Mutating a nanobody against the UPF0102 protein DES40_2278 from Litorimonas

This site asks a binder to cover hydrophobic side chains while accommodating the charges beside them. On the target, the UPF0102 protein DES40_2278, a helical face mixes methionine, valine and phenylalanine with glutamates, and a neighboring strand offers backbone hydrogen bonds. All structures here are predicted, and each effect on binding is a model's judgment of the interface rather than a measurement.

Target sequence: MKRRQHFEKEGRKAEARIARYLRLRGYSILAERYKTAEGEIDIIAMKSNIIACVEVKQRANQYAANEAMDWRTEQRIMNAAEIWVEQHFHDLPTDFELRFDLALIVGPVSPFSKVTYLKHAFRPD

Starting nanobody: QVQLQESGGGLVQAGGSLRLSCAASGSTFSIIIMGWYRQAPGKEREFVAGISSRGKIIYADSVKGRFTISRDNDTVYLQMNSLKPEDTAVYYCAAFVLSRDRSITFKPYWGQGTQVTVSS

The predicted pose of the binder on its target:
């Protein structure tokens, strides 16, 4: 119980840190913890015509952080993104593009944690 | 990638009907949503109707009950009934595509448009 609550609290801290990171870079946060029956997206954010679907990862050390995103997690993010686009495409700029990103924090989460942010993290088939 | 060709536009009297078609070609298996937008002179392009590959349909409030969108494979149709002068616009077909070129992304592709003119 306490270990699960600790991991949930750290996950919420990591997502909050990344949301702040994105806001400081000019993004508007459109959704946090967007969940569907077919998958989930940690953060959906928008800057200009770009919609960033962001997966947030926090790892204790750099060794653990070198893990590649697994294919199953990638598919769930894409499934959720399709559902989100179906619900919102008609209210988006007509030149919108949706991008899949990875945001990583190594070590304990703080307001000053270094963020490694990878645009276009889903590569290639 | 994806090419879209609209057809079916023209001149019609108010109260009349028109049926627009848009055929998609190229890498069409990645099309997630097809739809129609329109642009009147001096106005921004606005949403009209959309249909997803999962069968979800959305209409703009201004056309609900008068327009019907349908899809047969890679062709989308817009049946426009009870047309009004304010429906006068260039109608654009749109396809929202999952692109897999250098990275995985969603983006729209557009047709060249077809003119619909509704006279009083």
């Amino acid at each position: 119980m306490k270990r699960r609550q600790h991991f949930e609290k750290e996950g919420r801290k990591a997502e909050a840190r990344i949301a702040r990171y994105l806001r400081l870079r000019g993004y508007s946060i459109l959704a946090e913890r967007y969940k569907t029956a077919e998958g989930e997206i940690d953060i959906i954010a928008m800057k200009s015509n770009i919609i960033a679907c962001v997966e947030v990862k926090q790892r204790a050390n750099q060794y653990a952080a070198n893990e590649a995103m697994d294919w199953r997690t990638e598919q769930r993010i894409m499934n959720a993104a399709e559902i989100w686009v179906e619900q919102h495409f008609h209210d988006l700029p007509t030149d919108f593009e949706l991008r899949f990103d990875l945001a990583l924090i190594v070590g304990p989460v703080s307001p000053f944690s270094k963020v490694t942010y990878l645009k276009h993290a889903f590569r290639p088939d | 990638q994806v090419q879209l060709q609209e057809s079916g536009g023209g001149l019609v009297q108010a109260g009349g009907s028109l049926r627009l078609s848009c055929a998609a070609s190229g890498s069409t298996f990645s099309i997630i949503i097809m739809g129609w937008y329109r642009q009147a002179p001096g106005k921004e392009r606005e949403f009209v109707a959309g249909i997803s590959s999962r069968g979800k349909i959305i209409y703009a409030d201004s056309v609900k009950g008068r327009f019907t969108i349908s899809r047969d494979n890679d062709t989308v149709y817009l049946q426009m009934n009870s047309l009004k002068p304010e429906d006068t616009a260039v109608y654009y077909c749109a396809a929202f595509v999952l692109s897999r070129d250098r990275s995985i992304t969603f983006k729209p592709y557009w047709g060249q448009g077809t003119q619909v003119t509704v006279s009083s």

Residues are numbered sequentially along each chain, not by an antibody scheme, and mutations always refer to the binder. Initially, CDR1 and CDR2 meet the target's helical face, CDR3 runs along the strand, and framework residues touch target Phe89, His90 and Thr94. The starting nanobody serves as the current lead.

The first design carries Arg102Gly, at a CDR3 arginine with no consistent target contact. Predicted binding is essentially unchanged, and the mutation is set aside. Gly102 only grazes target Pro124, suggesting that the long side chain contributes little here.

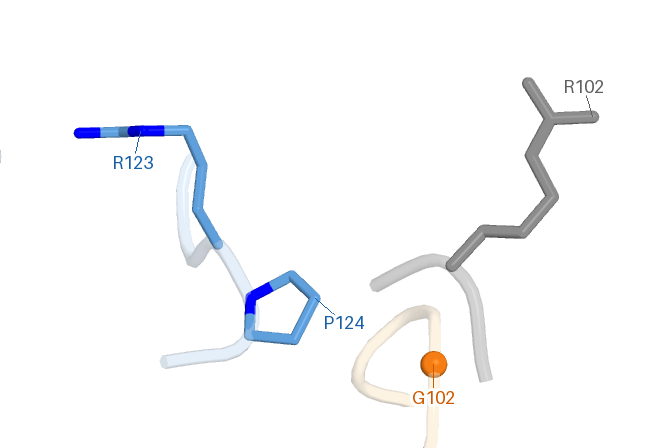
Arg102Gly near target Arg123 and Pro124, with the old side chain gray, the new one orange and target residues blue. These views use one predicted model apiece and draw its polar contacts as dashes; the discussion ignores those that don't recur across predictions.

In Ser52Tyr+Ile104Val, the CDR2 serine hydrogen-bonds to target Glu86, while the CDR3 isoleucine lies against target Met78, Phe100 and Phe122. The modelled interaction gets weaker. Tyr52 bonds to the backbone of target Glu82 instead, and Val104 keeps the hydrophobic contacts but lacks a backbone bond to Phe122. Either change could be responsible.

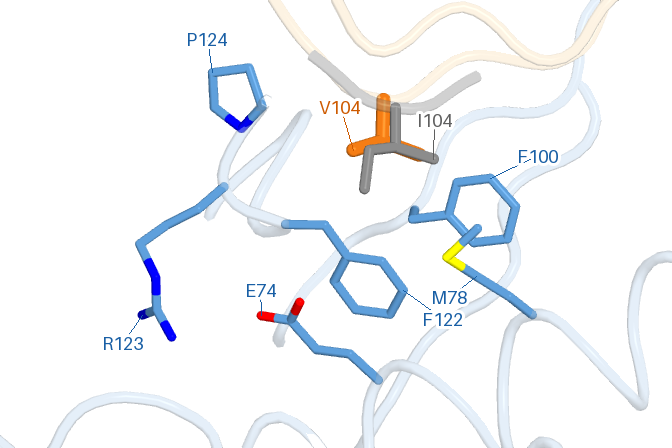
Ile104Val beside target Met78, Phe100 and Phe122.

Arg100Gly+Lys107Leu replaces two basic CDR3 residues, which respectively brush target Met78 and rest on target Glu97. This pair is predicted to diminish binding. Neither replacement holds a contact, and the loop loses backbone bonds to target Leu98 and Phe122. Added flexibility or less positive charge near an acidic surface may be the cause.

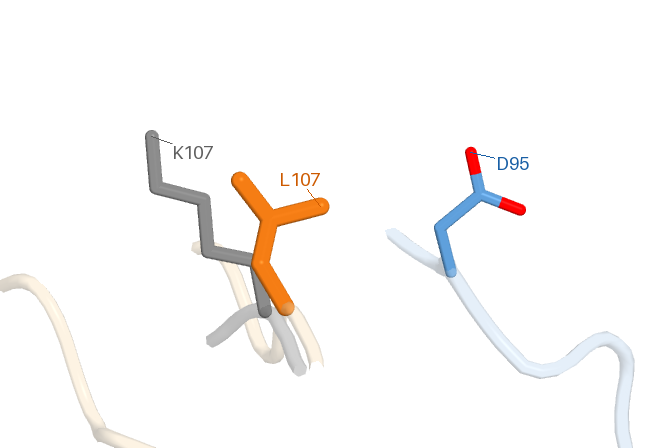
Lys107Leu near target Asp95, with the old binder overlaid on the new pose.

Ser103Pro removes a CDR3 hydroxyl that hydrogen-bonds to target His120. The design is more likely to bind, by the model, and becomes the current lead. Pro103 has no stable contact, but binder Ile58, Leu98 and Arg100 gain contacts with target Phe89, Glu82 and Gln75, respectively. Proline restricts the backbone, so it may help position this version of the loop.

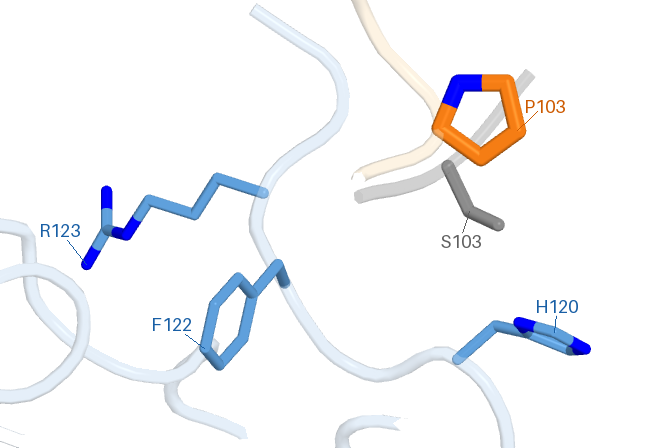
Ser103Pro beside target His120, Phe122 and Arg123.

Next comes Arg102Pro+Pro108Asn. In the current lead, Arg102 forms a salt bridge with target Glu74 and lies along target Arg123 to Asp125, while Pro108, also in CDR3, touches target Phe96. Predicted binding diminishes. Pro102 retains only Arg123, and Asn108 bonds to the backbone of target Thr94 while binder Trp110 loses its own bond there. Relocating a proline may distort the loop.

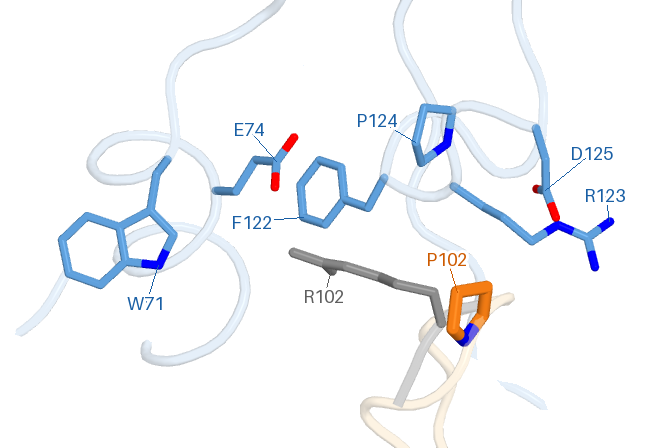
Arg102Pro with target Glu74, Arg123, Pro124 and Asp125.

Ile104Phe+Pro108Asp alters the residues resting on the target's Met78, Phe100 and Phe122 cluster and on its Phe96. The modelled interaction gets much weaker. Phe104 no longer reaches Phe100, Asp108 leaves Phe96 and merely skims Thr94, and binder Ser52 loses its bond to target Glu86. A poorly fitting ring and an acid near an acidic stretch are both plausible causes.

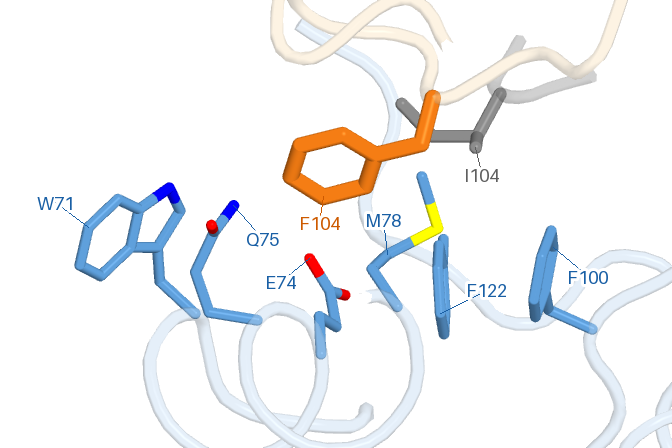
Ile104Phe among target Met78, Phe100 and Phe122.

Pro108Met changes only the proline against target Phe96. By the model, this design is less likely to bind. Methionine still touches Phe96, yet binder Arg100 loses its polar contacts with target Gln75 and Glu82. Proline's value therefore seems to lie in shaping the loop, which hydrophobicity alone cannot replace.

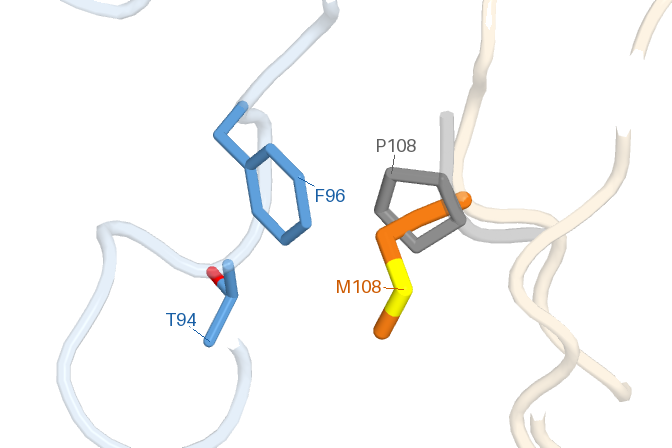
Pro108Met beside target Thr94 and Phe96.

Ile104Ser+Phe106His makes two hydrophobic CDR3 residues polar. Ile104 covers the Met78 cluster, and Phe106 touches target Ala81, Glu82, Val85 and Leu98. The modelled interaction holds about level, and the current lead stays. Ser104 loses contact, whereas His106 keeps the backbone bond to target Leu98 and touches Phe100. New contacts from binder Ile32 and Phe96 to target Val85 may compensate.

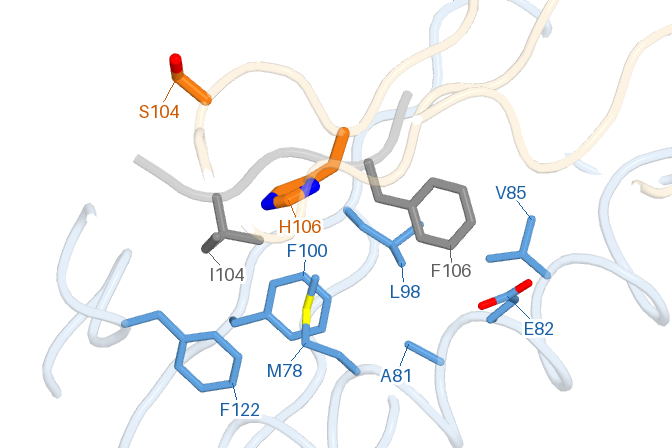
Phe106His and Ile104Ser with target Met78, Val85, Leu98 and Phe100.

With Phe96Leu+Leu98Ile, CDR3 exchanges a ring lying against target Phe89 and Phe96 and a leucine touching target Met78 and Glu82. The pair is predicted to boost binding and is carried forward. Leu96 meets target Val85 and Phe96, Ile98 keeps Met78, and binder Thr105 now rests on target Glu97 and Arg99. The reshaped side chains may let the loop settle along the strand, though neither earns the credit alone.

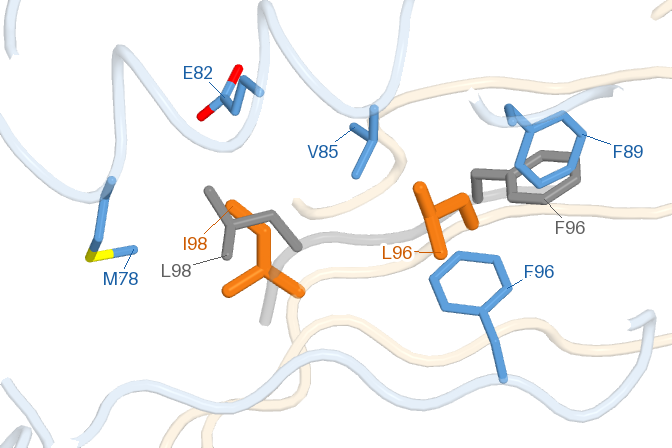
Phe96Leu and Leu98Ile facing target Met78, Val85, Phe89 and Phe96.

Ile58Thr+Pro108Lys affects a CDR2 contact with target His90 and a proline that now lightly touches target Thr94 to Phe96. The design is far less likely to bind, by the model. Thr58 scarcely reaches His90, Lys108 lies against Thr94, and binder Trp110 loses its bond to that residue's backbone. Losing the proline fits the earlier pattern, but the smaller residue at 58 may also contribute.

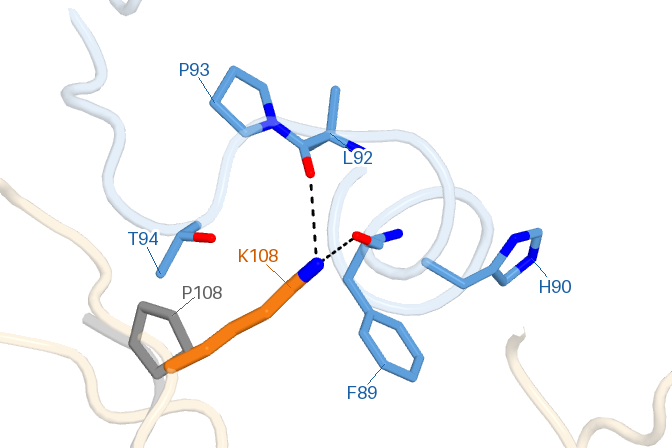
Pro108Lys near target Phe89, His90 and Thr94, with the old binder overlaid on the new pose.

In CDR1, Ser30Asn+Ile33Val changes a serine without steady contacts and an isoleucine spanning target Val85, Glu86 and Phe89. Binding is predicted to diminish. Asn30 also stays clear of the target, and Val33 retains only Phe89, so the shorter hydrophobic side chain is the likelier cause.

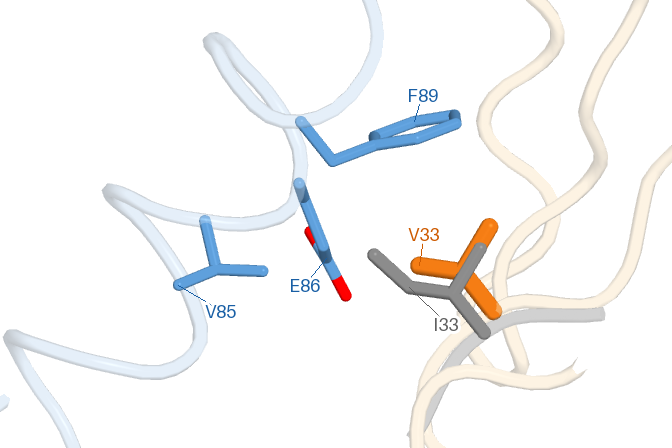
Ile33Val against target Val85, Glu86 and Phe89.

Pro103Ser+Phe106Ser replaces a proline now touching target His120 and the ring lying between the target's helix and strand. The design is about as likely to bind as the current lead, by the model, and is not adopted. Ser103 makes no lasting contact, and Ser106 keeps just the backbone bond. Binder Ile98 gains target Glu82, Val85 and Leu98, perhaps filling in for the ring.

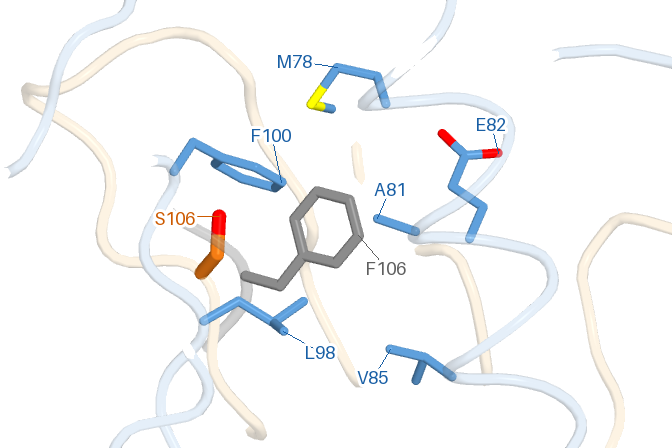
Phe106Ser with target Ala81, Glu82, Val85, Leu98 and Phe100.

Ile32Asp+Arg54Asn changes a CDR1 isoleucine against target Glu82 and a CDR2 arginine that forms salt bridges with target Glu38 and Glu86. The modelled interaction weakens sharply. Asp32 sits close to Glu82 and Glu86, Asn54 hardly touches Glu86, and binder Ser52 loses its hydrogen bond. Charge repulsion probably compounds the loss of the salt bridges.

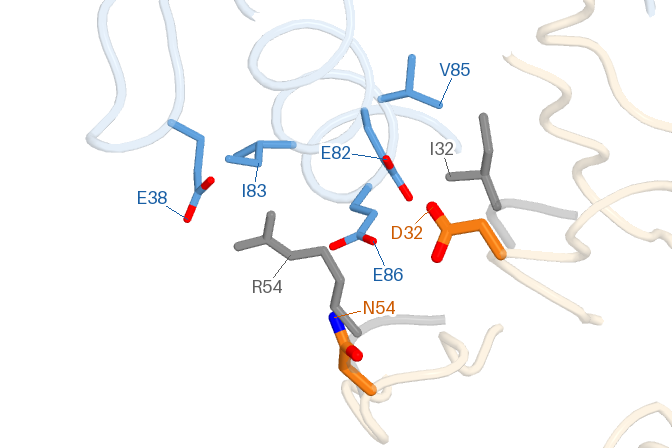
Arg54Asn and Ile32Asp near target Glu38, Glu82 and Glu86.

Arg54Tyr+Ile104Thr replaces the same arginine, along with the isoleucine now touching target Met78 and Phe122 to Pro124. The pair is predicted to diminish binding greatly. Tyr54 rests on target Glu86 but cannot form salt bridges, and Thr104 touches only Met78 and Phe100. Since an earlier design tolerates serine at 104, the missing positive charge is the stronger suspect.

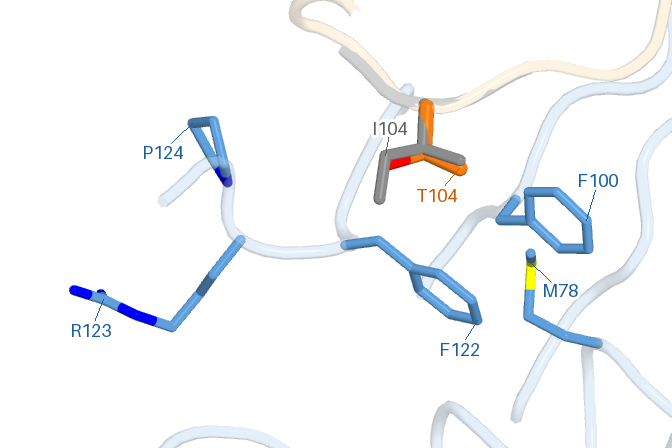
Ile104Thr beside target Met78, Phe100 and Phe122.

Ser99Asn+Arg102Gly changes a CDR3 serine with no regular contact and the arginine, which here lies against target Pro124. The modelled interaction gets stronger, making this the current lead. Asn99 holds no contact and Gly102 just brushes Pro124, so contacts do not explain the gain. Arg102Gly alone is neutral in the starting nanobody, but that different background leaves the credit unresolved.

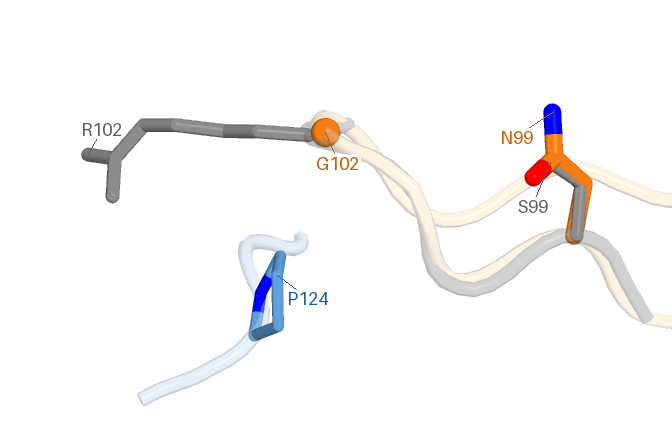
Arg102Gly and Ser99Asn near target Pro124.

In Leu96Ile+Pro103Asp, the leucine touches target Val85, Phe89 and Phe96, and the proline touches target His120 and Arg123. Predicted binding barely moves, and the current lead is retained. Ile96 keeps Val85 and Phe96, and Asp103 keeps His120, apparently enough even though binder Ile104 loses target Phe122.

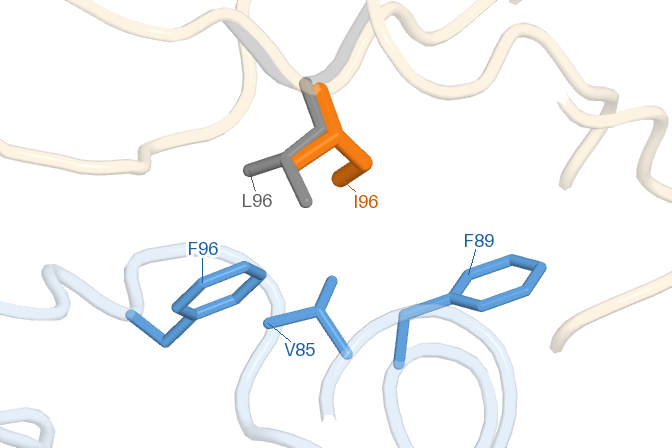
Leu96Ile against target Val85, Phe89 and Phe96.

Phe106Asn removes the ring that contacts target Ala81, Glu82, Val85, Leu98 and Phe100. The design is less likely to bind, by the model. Asn106 keeps only target Leu98, including the backbone bond, while binder Ile98 and Ile104 both lose target Met78. The ring may organize the surrounding packing, although histidine and serine are tolerated in other designs, so its loss seems costly only in some contexts.

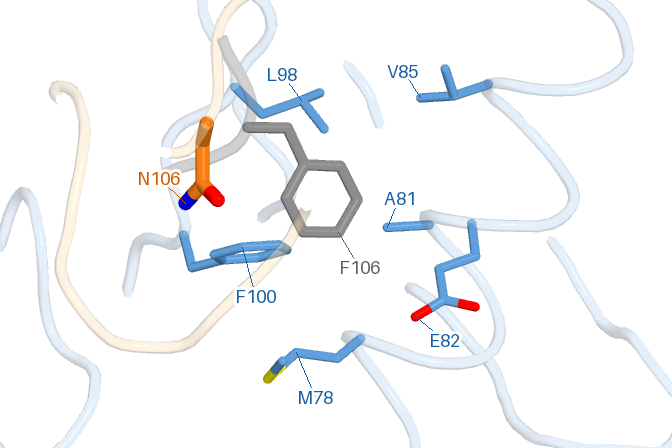
Phe106Asn with target Met78, Val85, Leu98 and Phe100.

Ile98Ala shortens a side chain that touches target Met78. The modelled interaction stays much the same, and isoleucine is kept. Ala98 makes no consistent contact, suggesting that this position matters little while binder Ile104 and Phe106 are present.

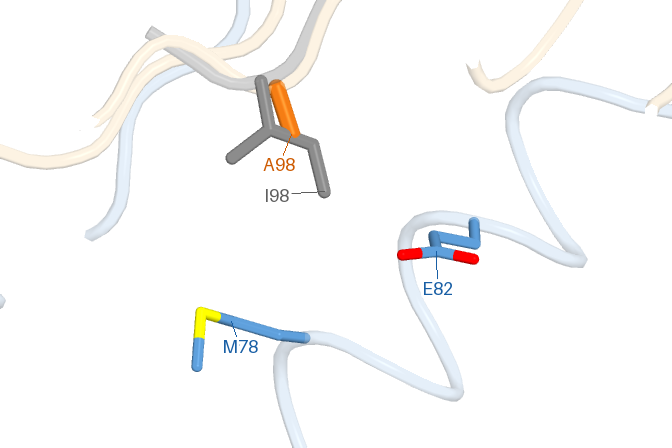
Ile98Ala near target Met78 and Glu82.

The best design overall carries Phe96Leu+Leu98Ile+Ser99Asn+Arg102Gly+Ser103Pro, all in CDR3. By the model, it is far more likely to bind than the starting nanobody, and its interface is predicted with confidence.

Final nanobody: QVQLQESGGGLVQAGGSLRLSCAASGSTFSIIIMGWYRQAPGKEREFVAGISSRGKIIYADSVKGRFTISRDNDTVYLQMNSLKPEDTAVYYCAALVINRDGPITFKPYWGQGTQVTVSS

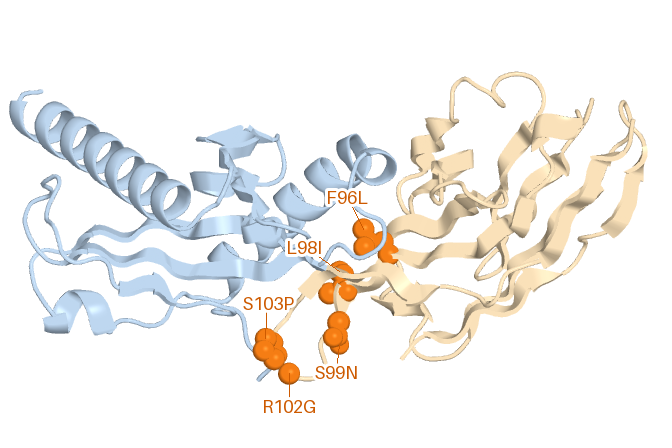
The final complex, with the target pale blue, the binder pale orange and side chains that differ from the start as orange spheres.

The predictions favor a binder that answers target Glu38 and Glu86 with a positive charge at position 54, supported by a small hydrogen-bonding residue at 52. They favor aliphatic side chains at binder positions 33 and 96 over target Val85 and Phe89, with framework Tyr37, Phe47 and Trp110 covering target Phe89, His90 and Thr94. In CDR3, the preferred arrangement places Ile104 and Phe106 on the patch around target Met78 and Phe100, with backbone bonds to target Phe122 and Leu98, although some designs tolerate polar replacements. Proline is favored at binder position 108 and helps at 103 in the starting loop, whereas a large side chain at 98 appears optional. The predictions argue against replacing Pro108 and, on the evidence of paired mutations, against removing the charge at 54, shortening Ile33, or placing an acid beside target Glu82 and Glu86.